Side-chain changes in a minibinder against a lipoyl-binding domain protein

The starting design was a helical minibinder of 76 residues, modelled against a lipoyl-binding domain-containing protein from Ignavibacteria.

Target sequence: MANYTVRIGKRKFDVEFRNDGTILLNGEEKDWTFQMIGPHQAVVSSPVRTRAFVLAGREENRVLLHSSGREANCEVMDQRLELLQRVRGASAALQSVSEIRAPMPGLIVKVKVNEGESVRPGTNLLVLEAMKMENEIRSVQYGVVEKIHVKQGMAVEKNQPLVKLFKVV

Starting design: SKIYSEEDARMIQIYFNIAFNYVDLGKIDKAEELLRAVIELYGADEATIEKQYELSKKKDEDVARRVLDIAKRILQ

Predicted starting complex, target first:
């Protein structure tokens, strides 16, 4: 099953291809047949009409079709891809990551957060023992823990990655 | 109730916690935009939304409730 949004000028069409070969246009089942008659030519038939189309050009998700002296510039969007792009646009955090690194060599005494957890400025991420002192490593920003690279008891070097965050601004 | 792969469940939690942070920052429009897209992408049901509320309410129940209310409105 595949779902697409097609735009032609100001007009929008939702197209669904069901697994049984059924085609729905804006939710309405269509009695259409499709046949390629050349590498860039197709015929679409309905009970009342047959029309030939020529693929005159294609650029990424834009398709230029010719039929009966008319042309249509079609913008075709995969609906699942569109949703994924909307999630990425609405969550700029996925494009903006922060690696929290060890400021000095030491021993991980305690990890205070879990993967997937939200954090605020000042949230204690972990405790690093160095030079007989416990150093709290805190977030300076809003974020969500993507990955914790260390565990309690692990020795770390200066600049070794400790926690990866999705930054939220 | 819907069942997700381990990776999808992980990503759903991350996205809801990003929305939680947006609400905490006062960026309600961003939280709603994200939640709408995530709910549609994963086909999230009410049980999934309630689970995310339960996971986040201990951190800040007022913020978690606001996220829950937004997500429930989207489902309607």
């Amino acid at each position: 099953m595949a779902n697409y949004t097609v735009r032609i000028g100001k007009r929008k069409f939702d197209v669904e291809f069901r697994n049984d070969g059924t085609i729905l246009l804006n939710g309405e089942e269509k009695d259409w047949t499709f046949q390629m008659i050349g590498p860039h030519q197709a015929v679409v038939s309905s009970p009342v009409r047959t029309r030939a189309f020529v693929l005159a050009g294609r650029e990424e998700n834009r398709v230029l079709l010719h039929s009966s002296g008319r042309e249509a510039n079609c913008e075709v969007m995969d609906q699942r891809l569109e949703l994924l792009q909307r999630v990425r646009g609405a969550s700029a955090a996925l494009q903006s990551v922060s690696e929290i690194r060890a400021p000095m060599p030491g021993l991980i005494v305690k990890v205070k957060v879990n993967e997937g957890e939200s954090v605020r400025p000042g949230t204690n991420l972990l405790v690093l023992e160095a030079m007989k002192m416990e150093n709290e490593i805190r977030s300076v920003q809003y974020g969500v823990v993507e990955k914790i690279h260390v565990k309690q008891g692990m020795a770390v070097e200066k600049n070794q990655p400790l926690v990866k965050l999705f930054k939220v601004v | 109730s819907k069942i997700y792969s381990e990776e999808d469940a992980r990503m759903i939690q991350i996205y809801f916690n990003i929305a939680f942070n947006y609400v905490d920052l006062g960026k309600i429009d961003k939280a709603e935009e994200l939640l709408r897209a995530v709910i549609e992408l994963y086909g999230a049901d009410e049980a999934t939304i309630e689970k995310q509320y339960e996971l986040s309410k201990k951190k800040d129940e007022d913020v978690a409730r606001r996220v829950l209310d937004i997500a429930k409105r989207i489902l309607q």

The binder's first helix lay across the target's strand residues V144 and F166 and the loop residues Y142, V168 and V169. Its second helix met the target's helical stretch around L83, V87 and A90, while binder K59 and D60 formed salt bridges with target E117 and R120. All structures and outcomes here are model predictions, untested by experiment. Each trial altered the binder and was compared with the baseline, the best design up to that point.

Trial 1. N21->K, in the first helix, was strongly disfavored by the calculation. The asparagine had rested against target Y142 and V168 and hydrogen-bonded to the backbone of G143. With lysine, no reliable binding pose emerged. A charge was probably hard to accommodate on this largely nonpolar patch, near target R120.

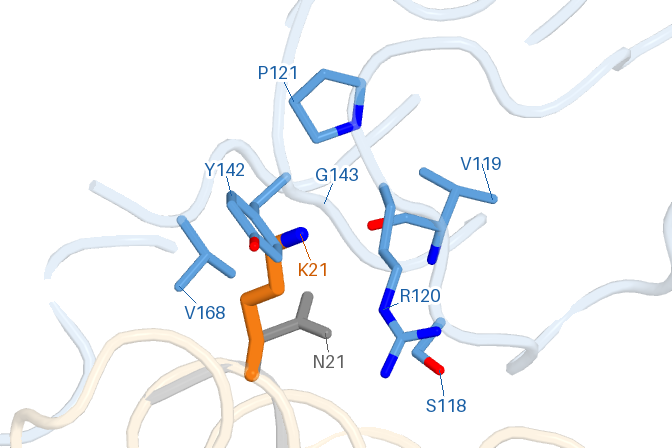
N21->K overlaid on the earlier pose near target R120, Y142, G143 and V168, with the old side chain gray, the new one orange and target residues blue. Here and below, any dashes link polar atoms that lie close in one sampled model; the text counts only contacts that most of the models share.

Trial 2. Together, N17->Y, D24->M and L34->R were heavily disfavored. N17 had hydrogen-bonded to the target's G116 backbone, D24 had paired with target R120, and L34 had touched target A90 and S91. The variant could not be placed with confidence, and added bulk, a lost ion pair or a new charge might each have been responsible.

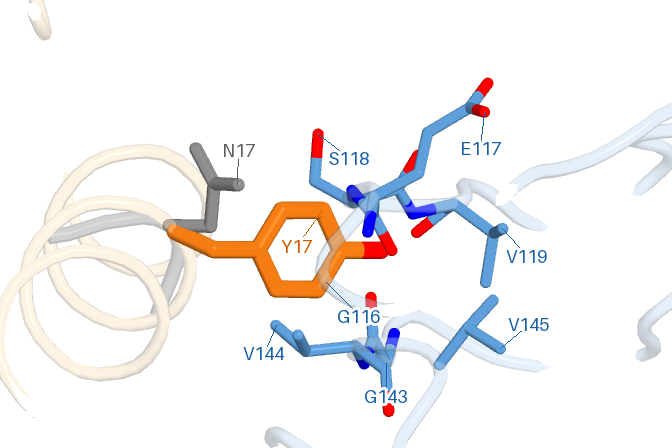
N17->Y overlaid on the earlier pose near target G116, S118 and V144.

Trial 3. The calculation favored N21->L, which became the baseline. Leucine gave up the hydrogen bond but lay against target S118, Y142, G143 and V168. Elsewhere, binder D24 lost its packing with target Y142, and binder K59 its packing with target S118. Given the result with lysine, nonpolar coverage appeared to matter more here than polar bonding.

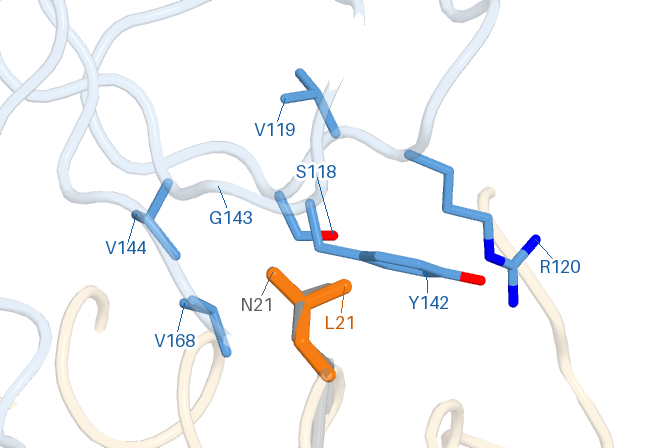
N21->L beside target S118, Y142, G143 and V168.

Trial 4. The combination of I18->Y, L21->N and Y22->L was strongly disfavored. I18 had sat among target L94, V144 and V168, while Y22 had touched V168 and hydrogen-bonded to the A90 backbone. No dependable pose remained. Restoring N21 alone would merely have recreated the starting design, so changing position 18, 22 or both probably added to the harm.

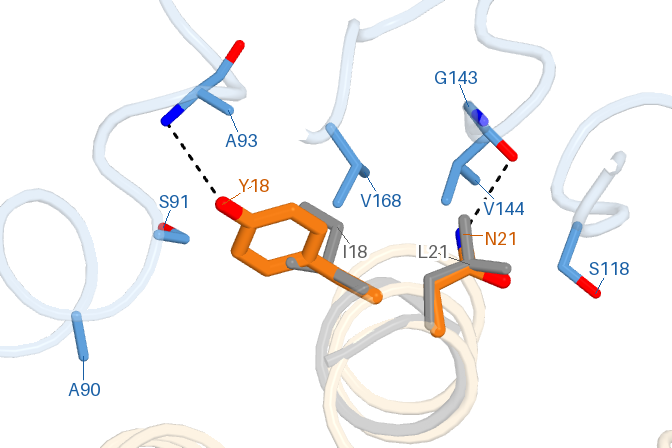
I18->Y and L21->N near target A93, G143, V144 and V168.

Trial 5. L25->Y, at the end of the first helix, was disfavored by a wide margin. Tyrosine met target Y142 and V169 just as leucine had, and the only loss was binder N17's packing with target S118. These contacts did not explain so large an effect.

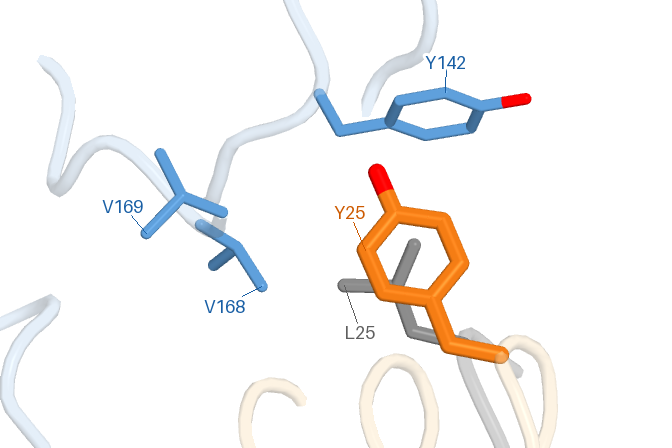
L25->Y beside target Y142, V168 and V169.

Trial 6. The calculation strongly disfavored I18->D, F20->W and L34->G together. Both I18 and L34 had packed against the target, whereas F20 had only grazed target S118 and R120. The variant had no credible pose. Burying a carboxylate at 18 and putting helix-weakening glycine at 34 were plausible causes, though neither was isolated.

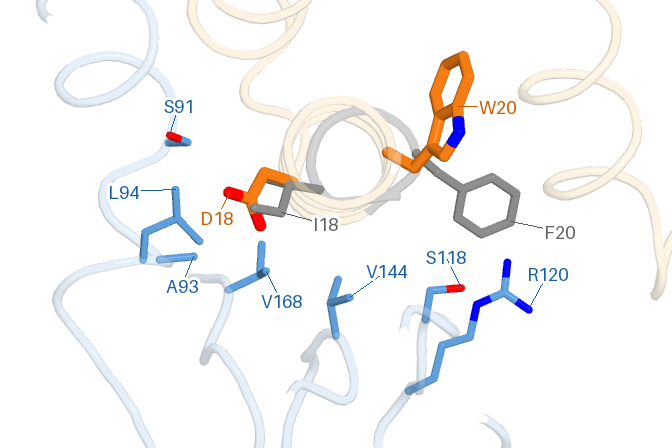
I18->D and F20->W overlaid on the earlier pose near target L94, S118, R120, V144 and V168.

Trial 7. F20->V, L34->F and D60->N were jointly disfavored. F34 added a contact with target V87, but V20 made no lasting contact, and neutral N60 could not keep the salt bridge to target R120. Binder N17 also lost its packing with target S118, and binder Y22 its bond to target A90. These losses may have outweighed the extra packing.

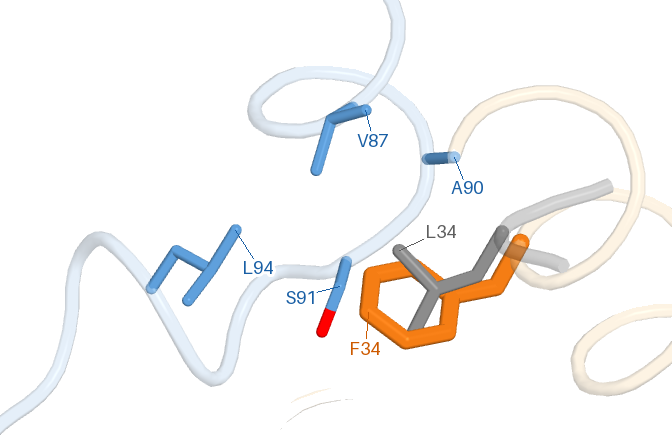
L34->F beside target V87, A90 and S91.

Trial 8. Q13->F, I14->T and E33->R were neither favored nor disfavored, so the baseline stood. F13 reached target E117 as well as G116, T14 kept target F166 but lost V144, and R33 only brushed target A90. Binder Y22's bond to A90 also disappeared. Either these positions were tolerant or gains and losses cancelled.

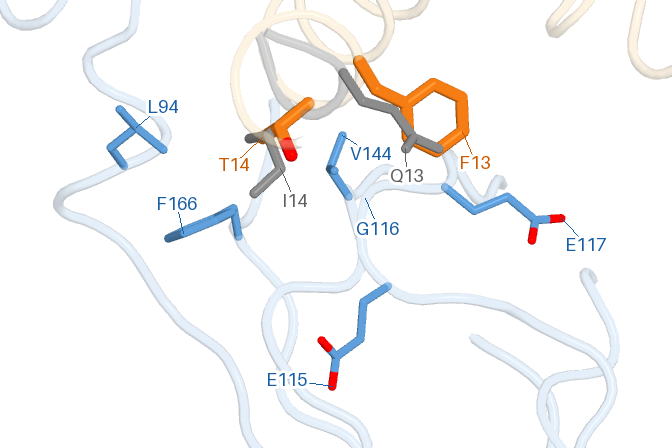
I14->T and Q13->F near target G116, E117, V144 and F166.

Trial 9. L25->F was strongly disfavored by the calculation. The ring kept target Y142 and V169 and added V168, while binder Y22 shifted its hydrogen bond from the backbone of target A90 to that of A92. Again the contacts offered little explanation. Since both aromatics fared badly, ring size or shape seemed a likelier problem than tyrosine's hydroxyl.

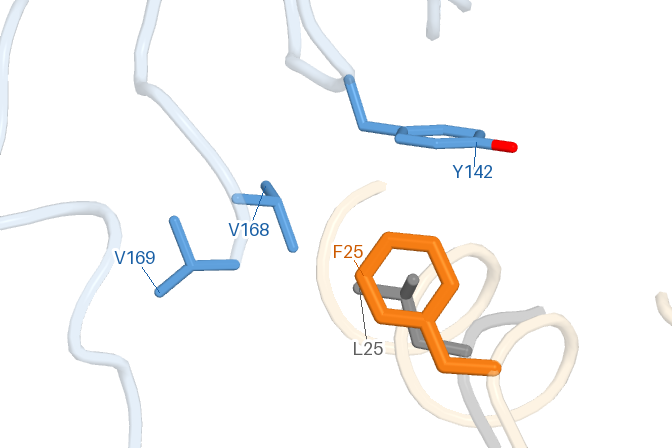
L25->F beside target Y142, V168 and V169.

Trial 10. Q13->L, L41->F and S56->M were favored as a group, and all were carried into the new baseline. F41, in the second helix, retained leucine's contacts with target R80, L83 and L84 and extended to V87. L13 touched target G116 as glutamine had, position 56 still made no persistent contact, and binder Y22 lost its bond to target A90. Broader hydrophobic packing at 41 was a plausible contributor, but the changes were not separated.

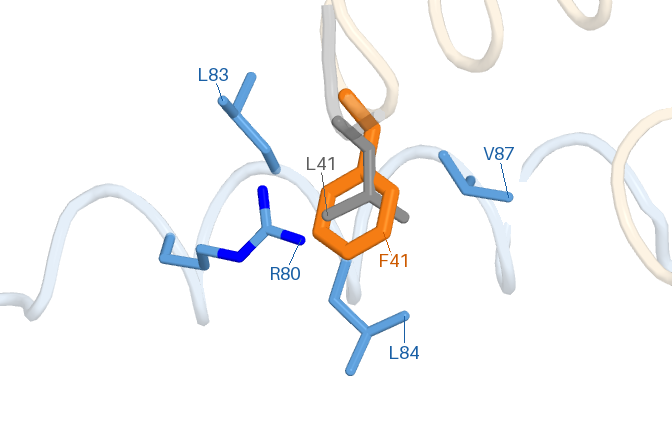
L41->F beside target R80, L83, L84 and V87.

Trial 11. Y15->H left the calculation essentially indifferent and was not retained. Histidine still lay against target V87 and L94, and hydrogen-bonded to S91 where tyrosine had packed against it. A smaller, more polar ring apparently served about as well.

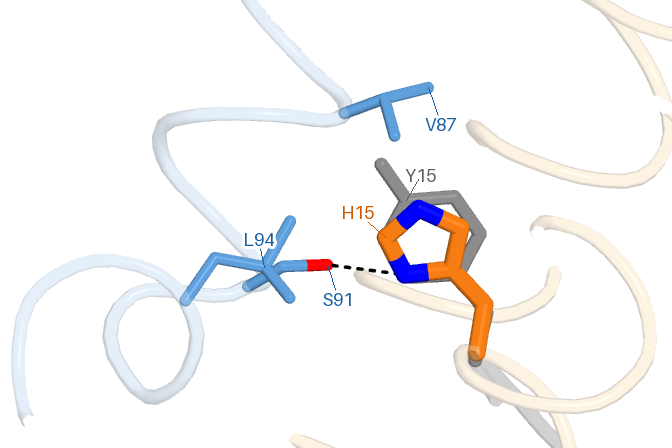
Y15->H beside target V87, S91 and L94.

Trial 12. The calculation disfavored the set K30->R, E40->L and K59->E. R30 gained a hydrogen bond to the target's A90 backbone, but the salt bridges from binder E40 to target R86 and from binder K59 to target E117 were lost. L40 touched target M1 instead of L83, and binder Y15 traded target V87 and S91 for R88. Losing charge complementarity was a likely cost, although no single change could be blamed.

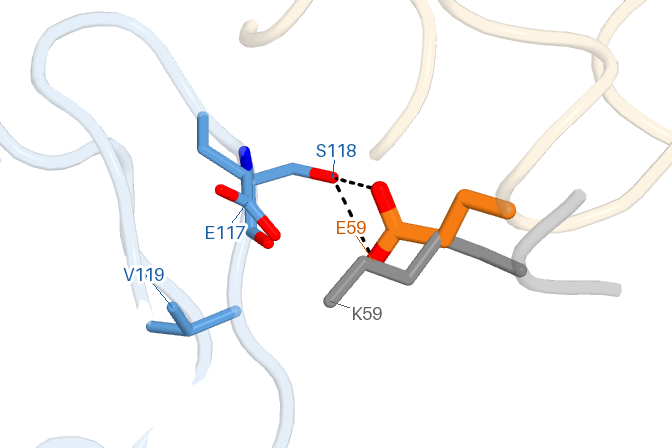
K59->E near target E117, S118 and V119.

Trial 13. N17->W was sharply disfavored. Tryptophan preserved the hydrogen bond to the target's G116 backbone and the packing on S118 and V144. However, binder L13, I18 and L25 lost contact with target G116, V144 and V169, respectively. The large ring may have unseated the helix, a reading consistent with the earlier variant containing Y17.

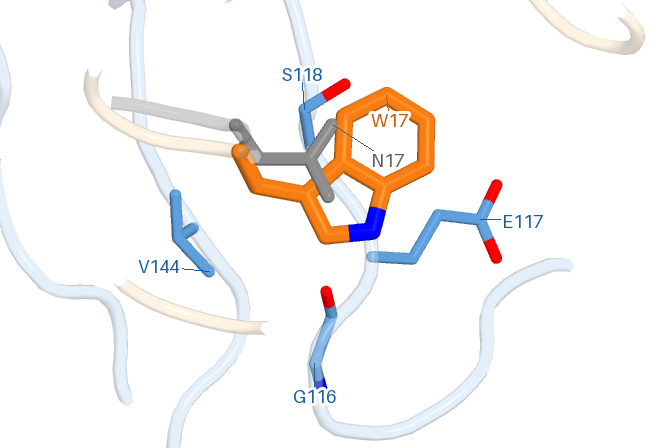
N17->W beside target G116, E117, S118 and V144.

Trial 14. L34->M was disfavored by the calculation. Methionine kept target S91 but lost A90, while binder Y15 lost target S91 and binder F41 lost target V87. Leucine's compact, branched shape may have supported the surrounding packing better, and no other residue tried here had appeared in a favored variant.

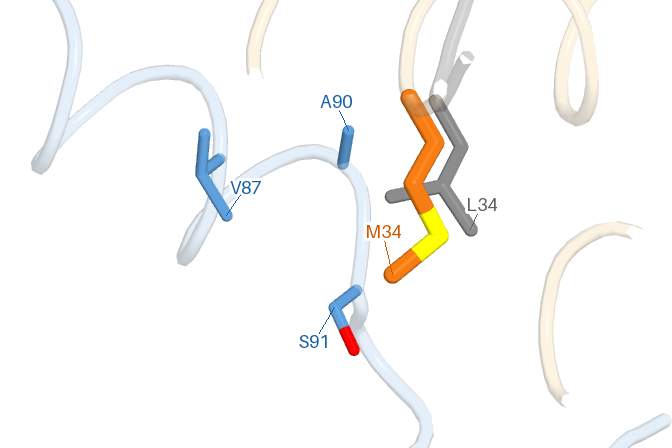
L34->M beside target V87, A90 and S91.

Trial 15. With E33->Q the calculation showed no clear preference, and the baseline was kept. Glutamine rested on target A90 as glutamate had. The charge, which had no target partner, seemed dispensable.

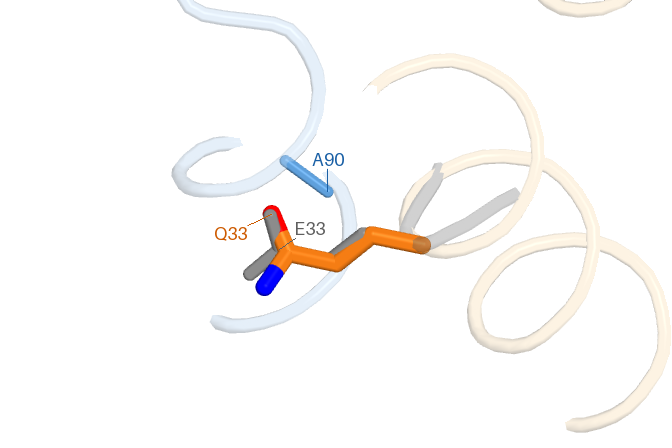
E33->Q beside target A90.

Trial 16. I14->V, K27->H and D60->M together were strongly disfavored. I14 had covered target V144 and F166, K27 had hydrogen-bonded to the target's V169 backbone, and D60 had paired with target R120. No trustworthy pose was obtained. Methionine could not preserve that ion pair, but its share of the effect remained unknown.

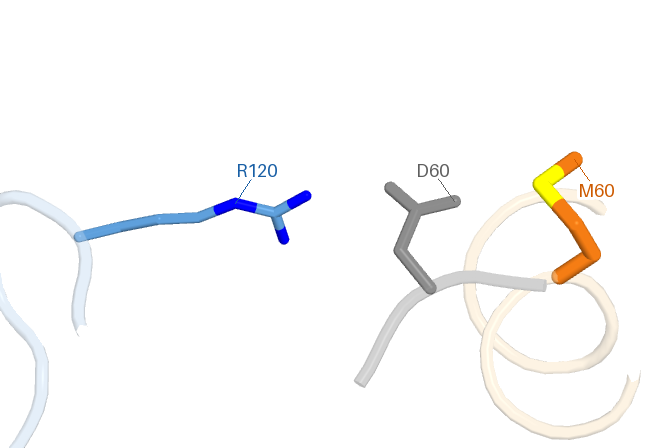
D60->M overlaid on the earlier pose near target R120.

The best design came from trial 10 and carried Q13->L, N21->L, L41->F and S56->M. The calculation strongly favored it over the start and predicted its interface with confidence.

Final design: SKIYSEEDARMILIYFNIAFLYVDLGKIDKAEELLRAVIEFYGADEATIEKQYELMKKKDEDVARRVLDIAKRILQ

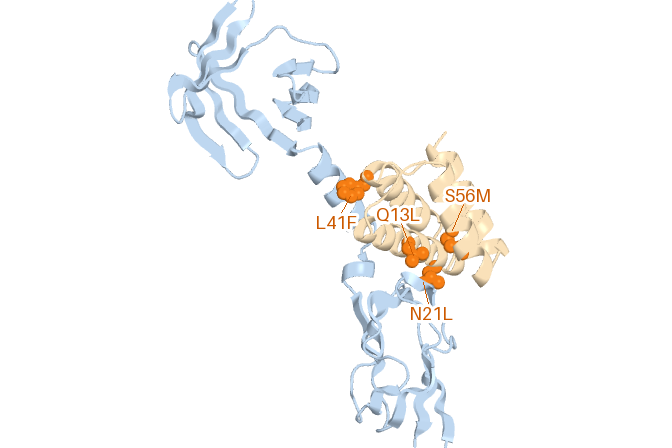
The final complex, with the target pale blue, the binder pale orange and side chains that differ from the start as orange spheres.

For this target, the predictions favored an aliphatic face on the first helix, with binder I14, I18, L21 and L25 covering target Y142, V144, F166, V168 and V169. Single changes supported leucine at binder positions 21, 25 and 34, and the small polar asparagine at 17. Binder F41 fitted against the target's hydrophobic helix, though it was favored only alongside other changes. Position 15 accepted either ring tried, and position 33 needed no charge.

Around this core, the favored designs kept binder acids at 24 and 60 facing target R120, an acid at 40 facing target R86, and lysine at 59 facing target E117. The evidence for these pairs came only from combined changes. The predictions argued most clearly against lysine at 21, tryptophan at 17 and phenylalanine or tyrosine at 25, the aromatics being disfavored even when they kept their own contacts.